The binder, a nanobody (VHH), covered a largely helical surface of dUTP diphosphatase from Clostridium perfringens. This surface joins the target's N-terminal helix to a helix near its C-terminus and mixes charged with hydrophobic side chains. All structures and outcomes below came from computational prediction, not measurement, and real binding may differ.

Target sequence: MLRKEIIGKMVEDQWQITKALWDNKGIRRGNVAKDRLGLLVKLGELANEVNSWKYWKKGKFTDKDKAAEKLGECIAFALVLIKENNRFNVVKLDSRVVEIAYKITEAEKRCKSKDRAFLDGQEVAMLLDGIYYLTINELYNTAIIKIFEIGFLLDLSFESIVKAYYKEREKMLEKLNEVGKGYK

Starting design: QVQLVESGGGLVQAGASLRLSCAASGSISDYIILDMGWYRQAPGKQRELVAAINSVSGTTNYADSVKGRFTISRDRAKNMVYLQMNSLKPEDTAVYYCNFLLLSDEDFENSWGQGTQVTVSS

Folding the sequences together gives this model.
């Protein structure tokens, strides 16, 4: 599959998952301001996992599996916000989806060309700060590109980041179904 | 490696019903299943989509020629997909293939079953 097709699929898949969640919870419609706050909260959780910026802390360690899970949660909210901010038609490739896929590919190339022994805490801090700014200013297309860039700095491939997103979605839906099935 | 095995094909009269099943086996734990579907190929024709289901959301999509007659469903826990085929017509005669879209850490893959013959006599 082409990356533009994968990004387009993710936008649509997340929208269907979100509508299913709303139906399960009796929610009639989304709320952009609350969804934006959701992304801001998840960015903070990601920052706690990618903790090299905590200059006061000794023995810092990034658990890549936990960081990937938080990336998946950030991506979920970013995809919802992209859909809410603009209508996408998955049958017709939106120029924004094409641009997002292109810029993600360029970001991966940049990050892979760097010779690094470890994740620089200043780079992480600046990147996360930029994502907060983009989110607050409703620039969600650029925000999701930068969220992927954090994954590339952690030496995750595009495919690994997308897999982490879908794995997190499956876990969320499994927990929802367990509550609905009841406990004996 | 993921292997898909179809079952439930056969020879039936027009107006009858069949239920196709497809089970995934092998290294399935290394993958996320994104989509599941049924395709068919009649002799001398191109393979065509019959029905698809998004494994995560459960959203379905059907070819116009089977809407209202066929129903796709899945069992996520068992990695299975089903096709309930009602009101079968001679035009439904084809080899039916199961397809999963799989995602690993390295690639997106389409996995195909070997196919099961469905023959509908008039």
């Amino acid at each position: 599959m082409l990356r533009k097709e994968i990004i387009g699929k993710m936008v649509e898949d997340q929208w269907q998952i979100t509508k299913a969640l709303w139906d399960n919870k009796g929610i009639r419609r989304g709320n952009v301001a609350k969804d934006r706050l959701g992304l801001l909260v998840k960015l903070g959780e990601l920052a706690n996992e990618v903790n090299s910026w905590k200059y006061w802390k000794k023995g810092k360690f990034t658990d890549k599996d936990k960081a990937a899970e938080k990336l998946g949660e950030c991506i979920a909210f970013a995809l919802v916000l992209i859909k809410e901010n603009n209508r996408f038609n998955v049958v017709k490739l939106d120029s924004r989806v094409v641009e997002i896929a292109y810029k993600i590919t360029e970001a991966e190339k940049r990050c892979k060309s760097k010779d690094r022994a470890f994740l620089d805490g200043q780079e992480v801090a600046m990147l996360l700060d930029g994502i907060y700014y983009l989110t607050i200013n409703e620039l969600y297309n650029t925000a999701i590109i930068k969220i992927f860039e954090i994954g590339f700095l952690l030496d995750l491939s595009f495919e690994s980041i997308v897999k982490a997103y879908y794995k997190e979605r499956e876990k969320m839906l499994e927990k929802l179904n367990e509550v609905g099935k009841g406990y004996k | 490696q993921v292997q898909l095995v179809e079952s439930g094909g056969g020879l039936v009269q027009a107006g009858a019903s069949l239920r196709l099943s497809c089970a995934a086996s092998g290294s399935i734990s290394d993958y996320i299943i994104l989509d599941m579907g049924w395709y068919r190929q009649a002799p001398g024709k191109q393979r065509e989509l019959v029905a698809a289901i998004n494994s995560v959301s459960g959203t379905t999509n059907y070819a116009d020629s089977v809407k209202g007659r066929f129903t796709i469903s899945r069992d996520r826990a068992k990695n299975m997909v089903y096709l309930q085929m009602n009101s079968l017509k001679p035009e439904d005669t084809a080899v039916y293939y199961c397809n999963f879209l799989l995602l690993s850490d390295e690639d997106f893959e389409n996995s195909w079953g070997q196919g099961t013959q469905v023959t509908v006599s008039s």

Residues are numbered sequentially along each chain, not by an antibody scheme. Each step made a substitution in the baseline, the best design up to that point, and was compared with it.

## Step 1: L34Y

Leu34 in CDR1 lay against the target's Lys9 and Tyr166. With L34Y, predicted affinity fell sharply. The variant could not be placed reliably on the target, possibly because the site has too little room for a phenol ring.

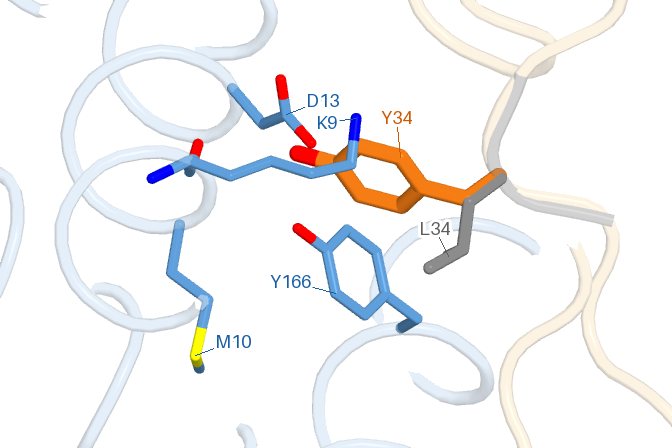
L34Y near the target's Lys9, Asp13 and Tyr166, with the old side chain in gray, the new one in orange and target residues in blue. Throughout, dashed lines are the polar contacts of just the one model drawn; the text goes by what most predictions agree on, which may be fewer bonds.

## Step 2: I32V

I32V shortened a CDR1 side chain that touched the target's Lys163, Lys167 and Glu170. Predicted affinity increased, and the variant became the baseline. Val32 stayed against both lysines but no longer met Glu170. The smaller residue may fit more easily, although the contacts alone do not explain the gain.

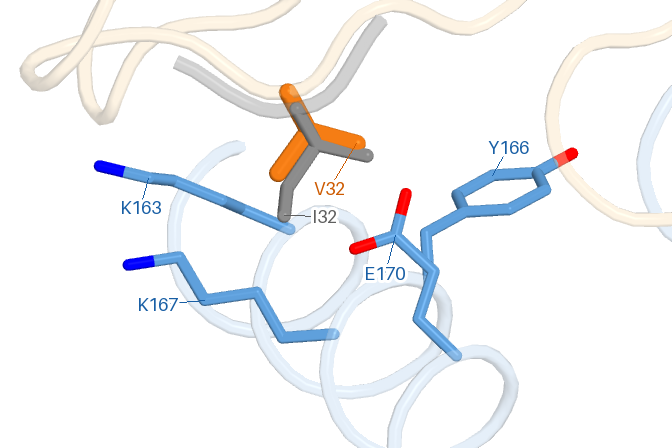
I32V beside the target's Lys163, Lys167 and Glu170.

## Step 3: V56A

In CDR2, Val56 rested on the target's Ile17 and Glu170. V56A was expected to hurt binding and was not kept. Alanine only grazed the target's Arg169 and Leu173, and the binder's Asn54 switched its hydrogen bond from the target's Asp13 to Arg169. A methyl group is probably too small to hold the loop against Ile17.

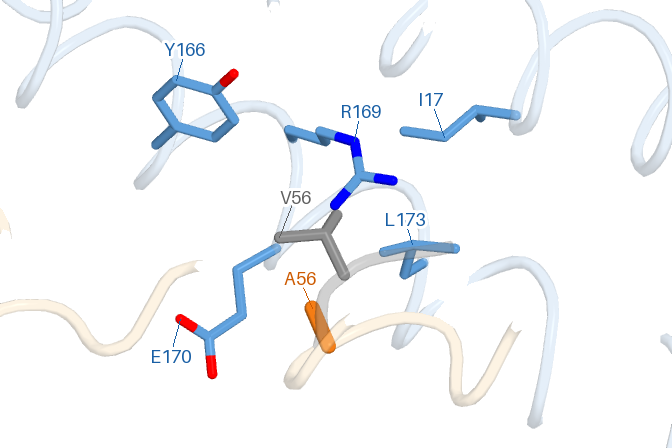
V56A with the target's Ile17, Arg169, Glu170 and Leu173.

## Step 4: L103F

Leu103 in CDR3 contacted the target's Val162 and Lys163. The L103F variant was expected to be a much weaker binder, so leucine stayed. No dependable complex emerged, which suggests that a rigid ring does not fit against this stretch of helix.

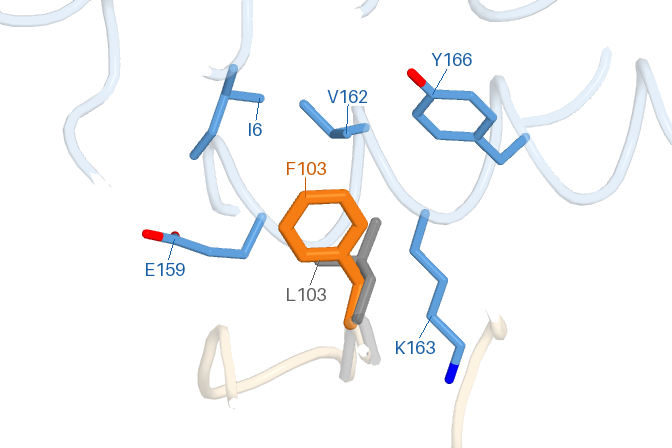
L103F near the target's Val162, Lys163 and Tyr166.

## Step 5: N54D

N54D put a negative charge on a CDR2 residue that hydrogen-bonded to the target's Asp13. Predicted affinity decreased, and the baseline stood. Asp54 formed a salt bridge with the target's Arg169 but lay close to Asp13, while the binder's Val56 left the target's Ile17. Repulsion between the aspartates probably outweighed the new ion pair.

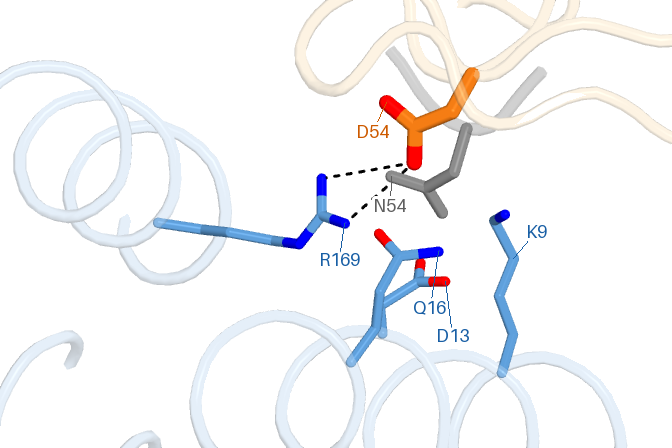
N54D among the target's Asp13, Gln16 and Arg169.

## Step 6: D105Y

Asp105 in CDR3 made a salt bridge with the target's Lys163, a hydrogen bond to Ser160 and a backbone hydrogen bond to Ser157. D105Y was predicted to weaken binding greatly and was dropped. The variant's position on the target was uncertain, plausibly because tyrosine lacks the compact carboxylate that paired with both lysine and serine.

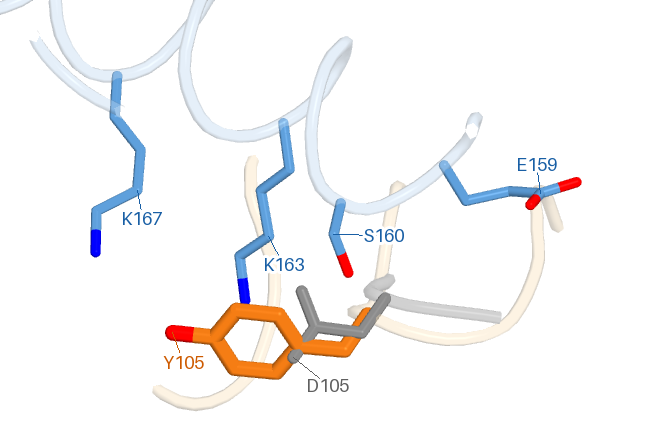
D105Y beside the target's Glu159, Ser160 and Lys163.

## Step 7: L34N

L34N placed a polar amide where the binder's Leu34 met the target's Lys9 and Tyr166. Predicted affinity fell steeply, and leucine was retained. As with tyrosine, no reliable binding mode was found. Together the variants suggest that the lysine's hydrocarbon stem and the target's aromatic ring need a medium-sized, nonpolar partner.

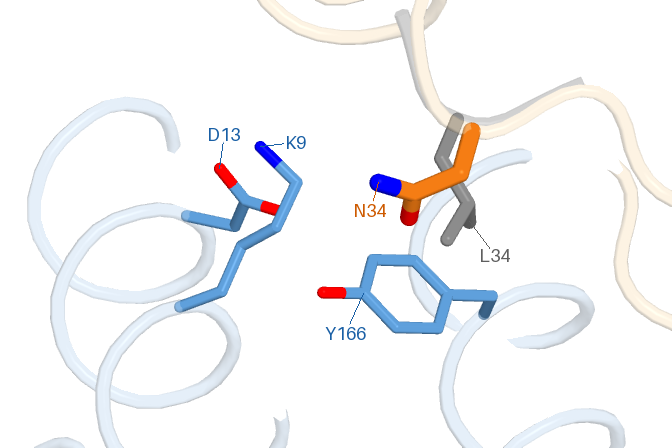
L34N with the target's Lys9, Asp13 and Tyr166.

## Step 8: L101F

Leu101 in CDR3 touched only the target's Met1. L101F was predicted to strengthen binding and joined I32V in the baseline. Phe101 reached Ile6 and Lys9 as well as Met1, while the binder's Leu103 and Phe108 gained contact with the target's Glu159 and Phe158, respectively. The ring likely filled space beside the N-terminal helix that leucine had left open.

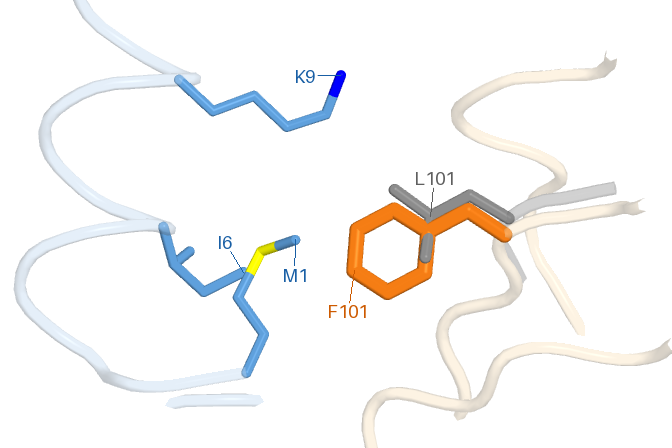
L101F against the target's Met1, Ile6 and Lys9.

## Step 9: S104P

Ser104 in CDR3 made only glancing contact with the target's Glu159 and Lys163. S104P was expected to hurt binding severely and was set aside. The complex could not be modelled with confidence. Proline restricts the backbone and removes its amide hydrogen, which may have displaced the binder's adjacent Leu103 and Asp105.

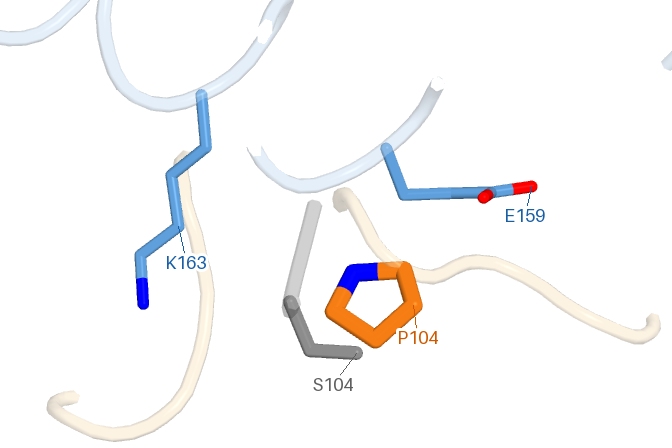
S104P near the target's Glu159 and Lys163.

## Step 10: N54D

N54D was tried in the baseline that now carried Phe101, where Asn54 still hydrogen-bonded to the target's Asp13. Again the variant was expected to be a weaker binder, and it was not adopted. Asp54 paired with the target's Arg169, and the binder's Ser57 and Thr59 gained hydrogen bonds to the target's Gln16. These apparently did not offset the like charge next to Asp13.

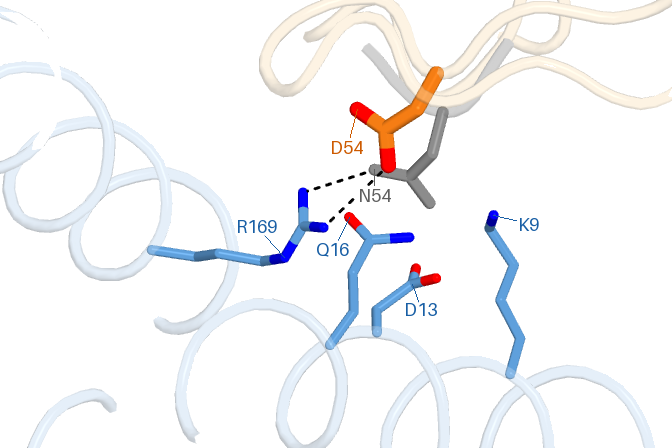
N54D with the target's Lys9, Asp13, Gln16 and Arg169.

## Step 11: F108I

Phe108 in CDR3 sat among the target's Ile6, Phe158, Glu159 and Val162, bridging the helices. F108I brought a large decrease in predicted affinity, so phenylalanine remained. Ile108 kept Ile6 and Glu159 but lost Phe158 and Val162. A short, branched side chain probably cannot fill this mostly hydrophobic site as a flat ring does.

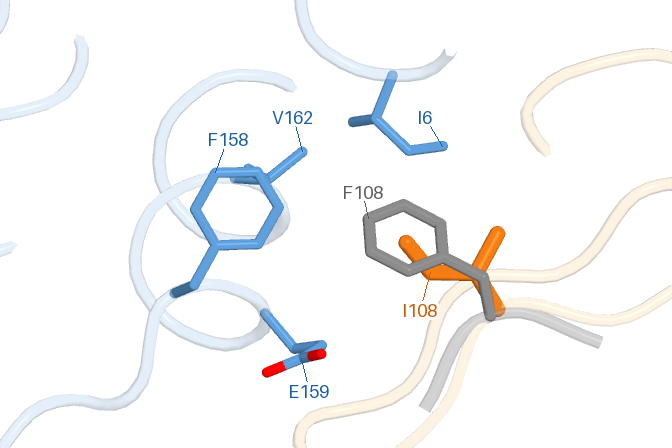
F108I among the target's Ile6, Phe158, Glu159 and Val162.

## Step 12: V56D

V56D introduced a carboxylate where the binder's Val56 now touched the target's Ile17, Arg169 and Glu170. It was predicted to weaken binding substantially and was discarded. Asp56 formed a salt bridge with Arg169 and touched Leu173, but sat near the negative Glu170. Like alanine, it lost Ile17, so missing hydrophobic contact and added repulsion probably both contributed.

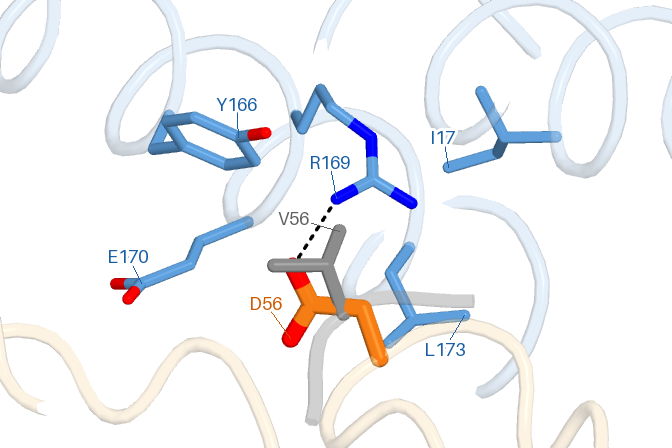
V56D with the target's Ile17, Arg169, Glu170 and Leu173.

## Step 13: D105L

The binder's Asp105 held its salt bridge to the target's Lys163 and backbone hydrogen bonds to Ser157 and Ser160. Predicted affinity fell far below the baseline with D105L, which was not kept. No trustworthy pose was obtained. Leucine is much nearer to aspartate in size than tyrosine is, so lost charge seems a likelier common cause than bulk.

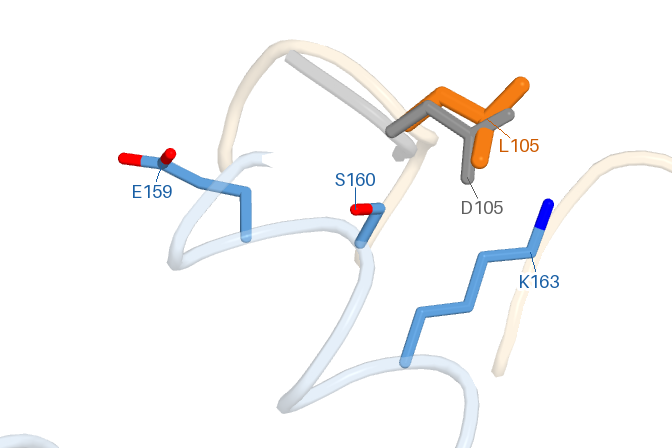
D105L beside the target's Glu159, Ser160 and Lys163.

## Step 14: I33P

Ile33 in CDR1 just brushed the target's Glu170. I33P was expected to give a far weaker binder and was not carried forward. The nanobody took a different pose, in which Pro33 had no consistent contact with the target. Proline may have reshaped the backbone that positions the binder's Val32 and Leu34.

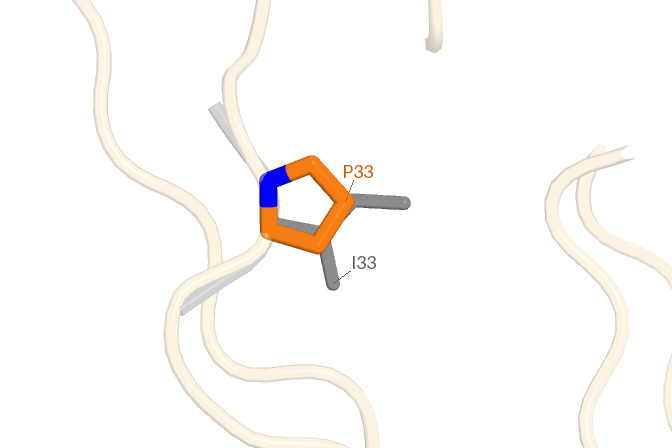
I33P with the two designs superimposed and no target residue near enough to be drawn.

## Step 15: D107S

Asp107 in CDR3 lay at the edge of the interface, in slight contact with the target's Glu159. D107S was expected to help binding and entered the baseline. Ser107 touched Glu159 just as lightly, while the binder's Asp105 regained a side-chain hydrogen bond to the target's Ser160. Removing a negative charge near the glutamate may have eased repulsion.

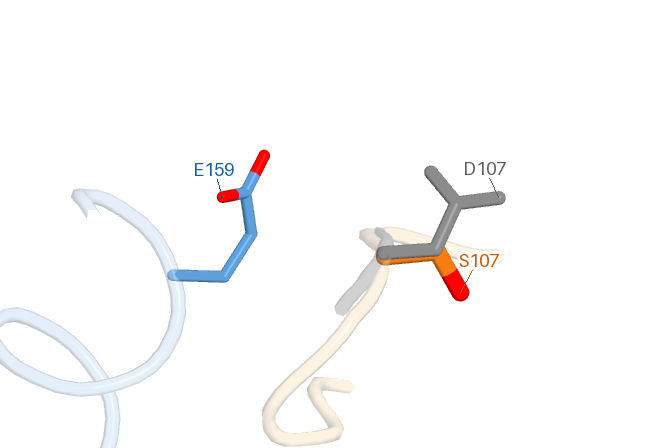
D107S beside the target's Glu159.

## Step 16: F108M

F108M replaced the CDR3 ring that contacted the target's Ile6, Phe158, Glu159 and Val162. Predicted affinity decreased sharply, and the baseline was unchanged. Met108 kept the same partners, although the binder's Val56 lost the target's Ile17, so the contacts hardly explain a loss this large. Taken with F108I, the result suggests that the ring's rigid, flat shape matters beyond hydrophobicity.

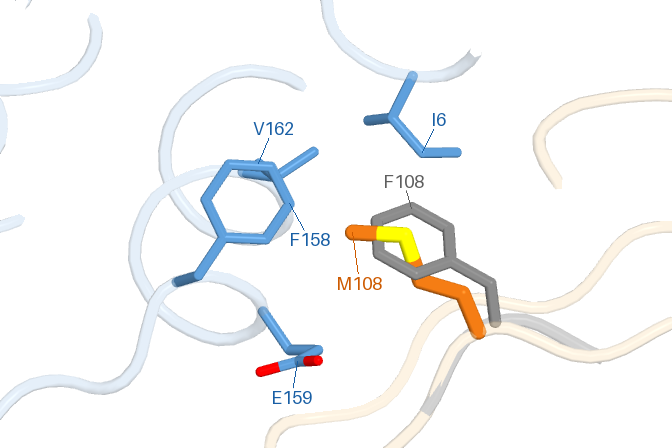
F108M among the target's Ile6, Phe158, Glu159 and Val162.

## The resulting design

The best design carried I32V/L101F/D107S. It had a confidently modelled interface and was expected to be a much stronger binder than the starting nanobody.

Final sequence: QVQLVESGGGLVQAGASLRLSCAASGSISDYVILDMGWYRQAPGKQRELVAAINSVSGTTNYADSVKGRFTISRDRAKNMVYLQMNSLKPEDTAVYYCNFFLLSDESFENSWGQGTQVTVSS

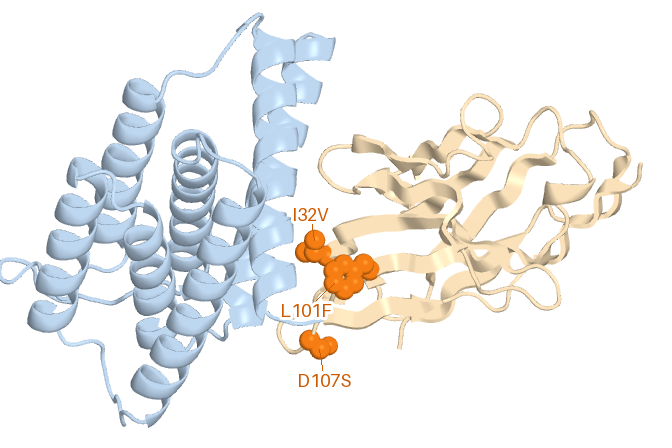
The whole final complex, with the target in pale blue, the binder in pale orange and side chains that differ from the start as orange spheres.

## What this target favors

The predictions favor hydrophobic side chains matched in shape to their sites. In the binder, these are phenylalanine at 101 against the target's Met1, Ile6 and Lys9, phenylalanine at 108 between the helices, and leucines at 34 and 103 against the target's Tyr166 and Val162, respectively. Valine suits binder position 32, by the target's Lys163 and Lys167, and position 56, by its Ile17.

Among polar contacts, the predictions favor aspartate at binder position 105 to pair with the target's Lys163, and neutral asparagine at 54 facing its Asp13. The binder's Asp35 salt bridge to the target's Lys9 and Asp30 backbone hydrogen bond to Lys163 were present at the start and the end, but neither residue was varied.

The predictions disfavor aspartate at binder positions 54, 56 and 107, near the target's Asp13, Glu170 and Glu159, even where a salt bridge to Arg169 forms. They also argue against aromatic rings at binder positions 34 and 103, a polar amide at 34, alanine at 56, aliphatic replacements at 108, and proline at 33 or 104, however little those last side chains touch the target.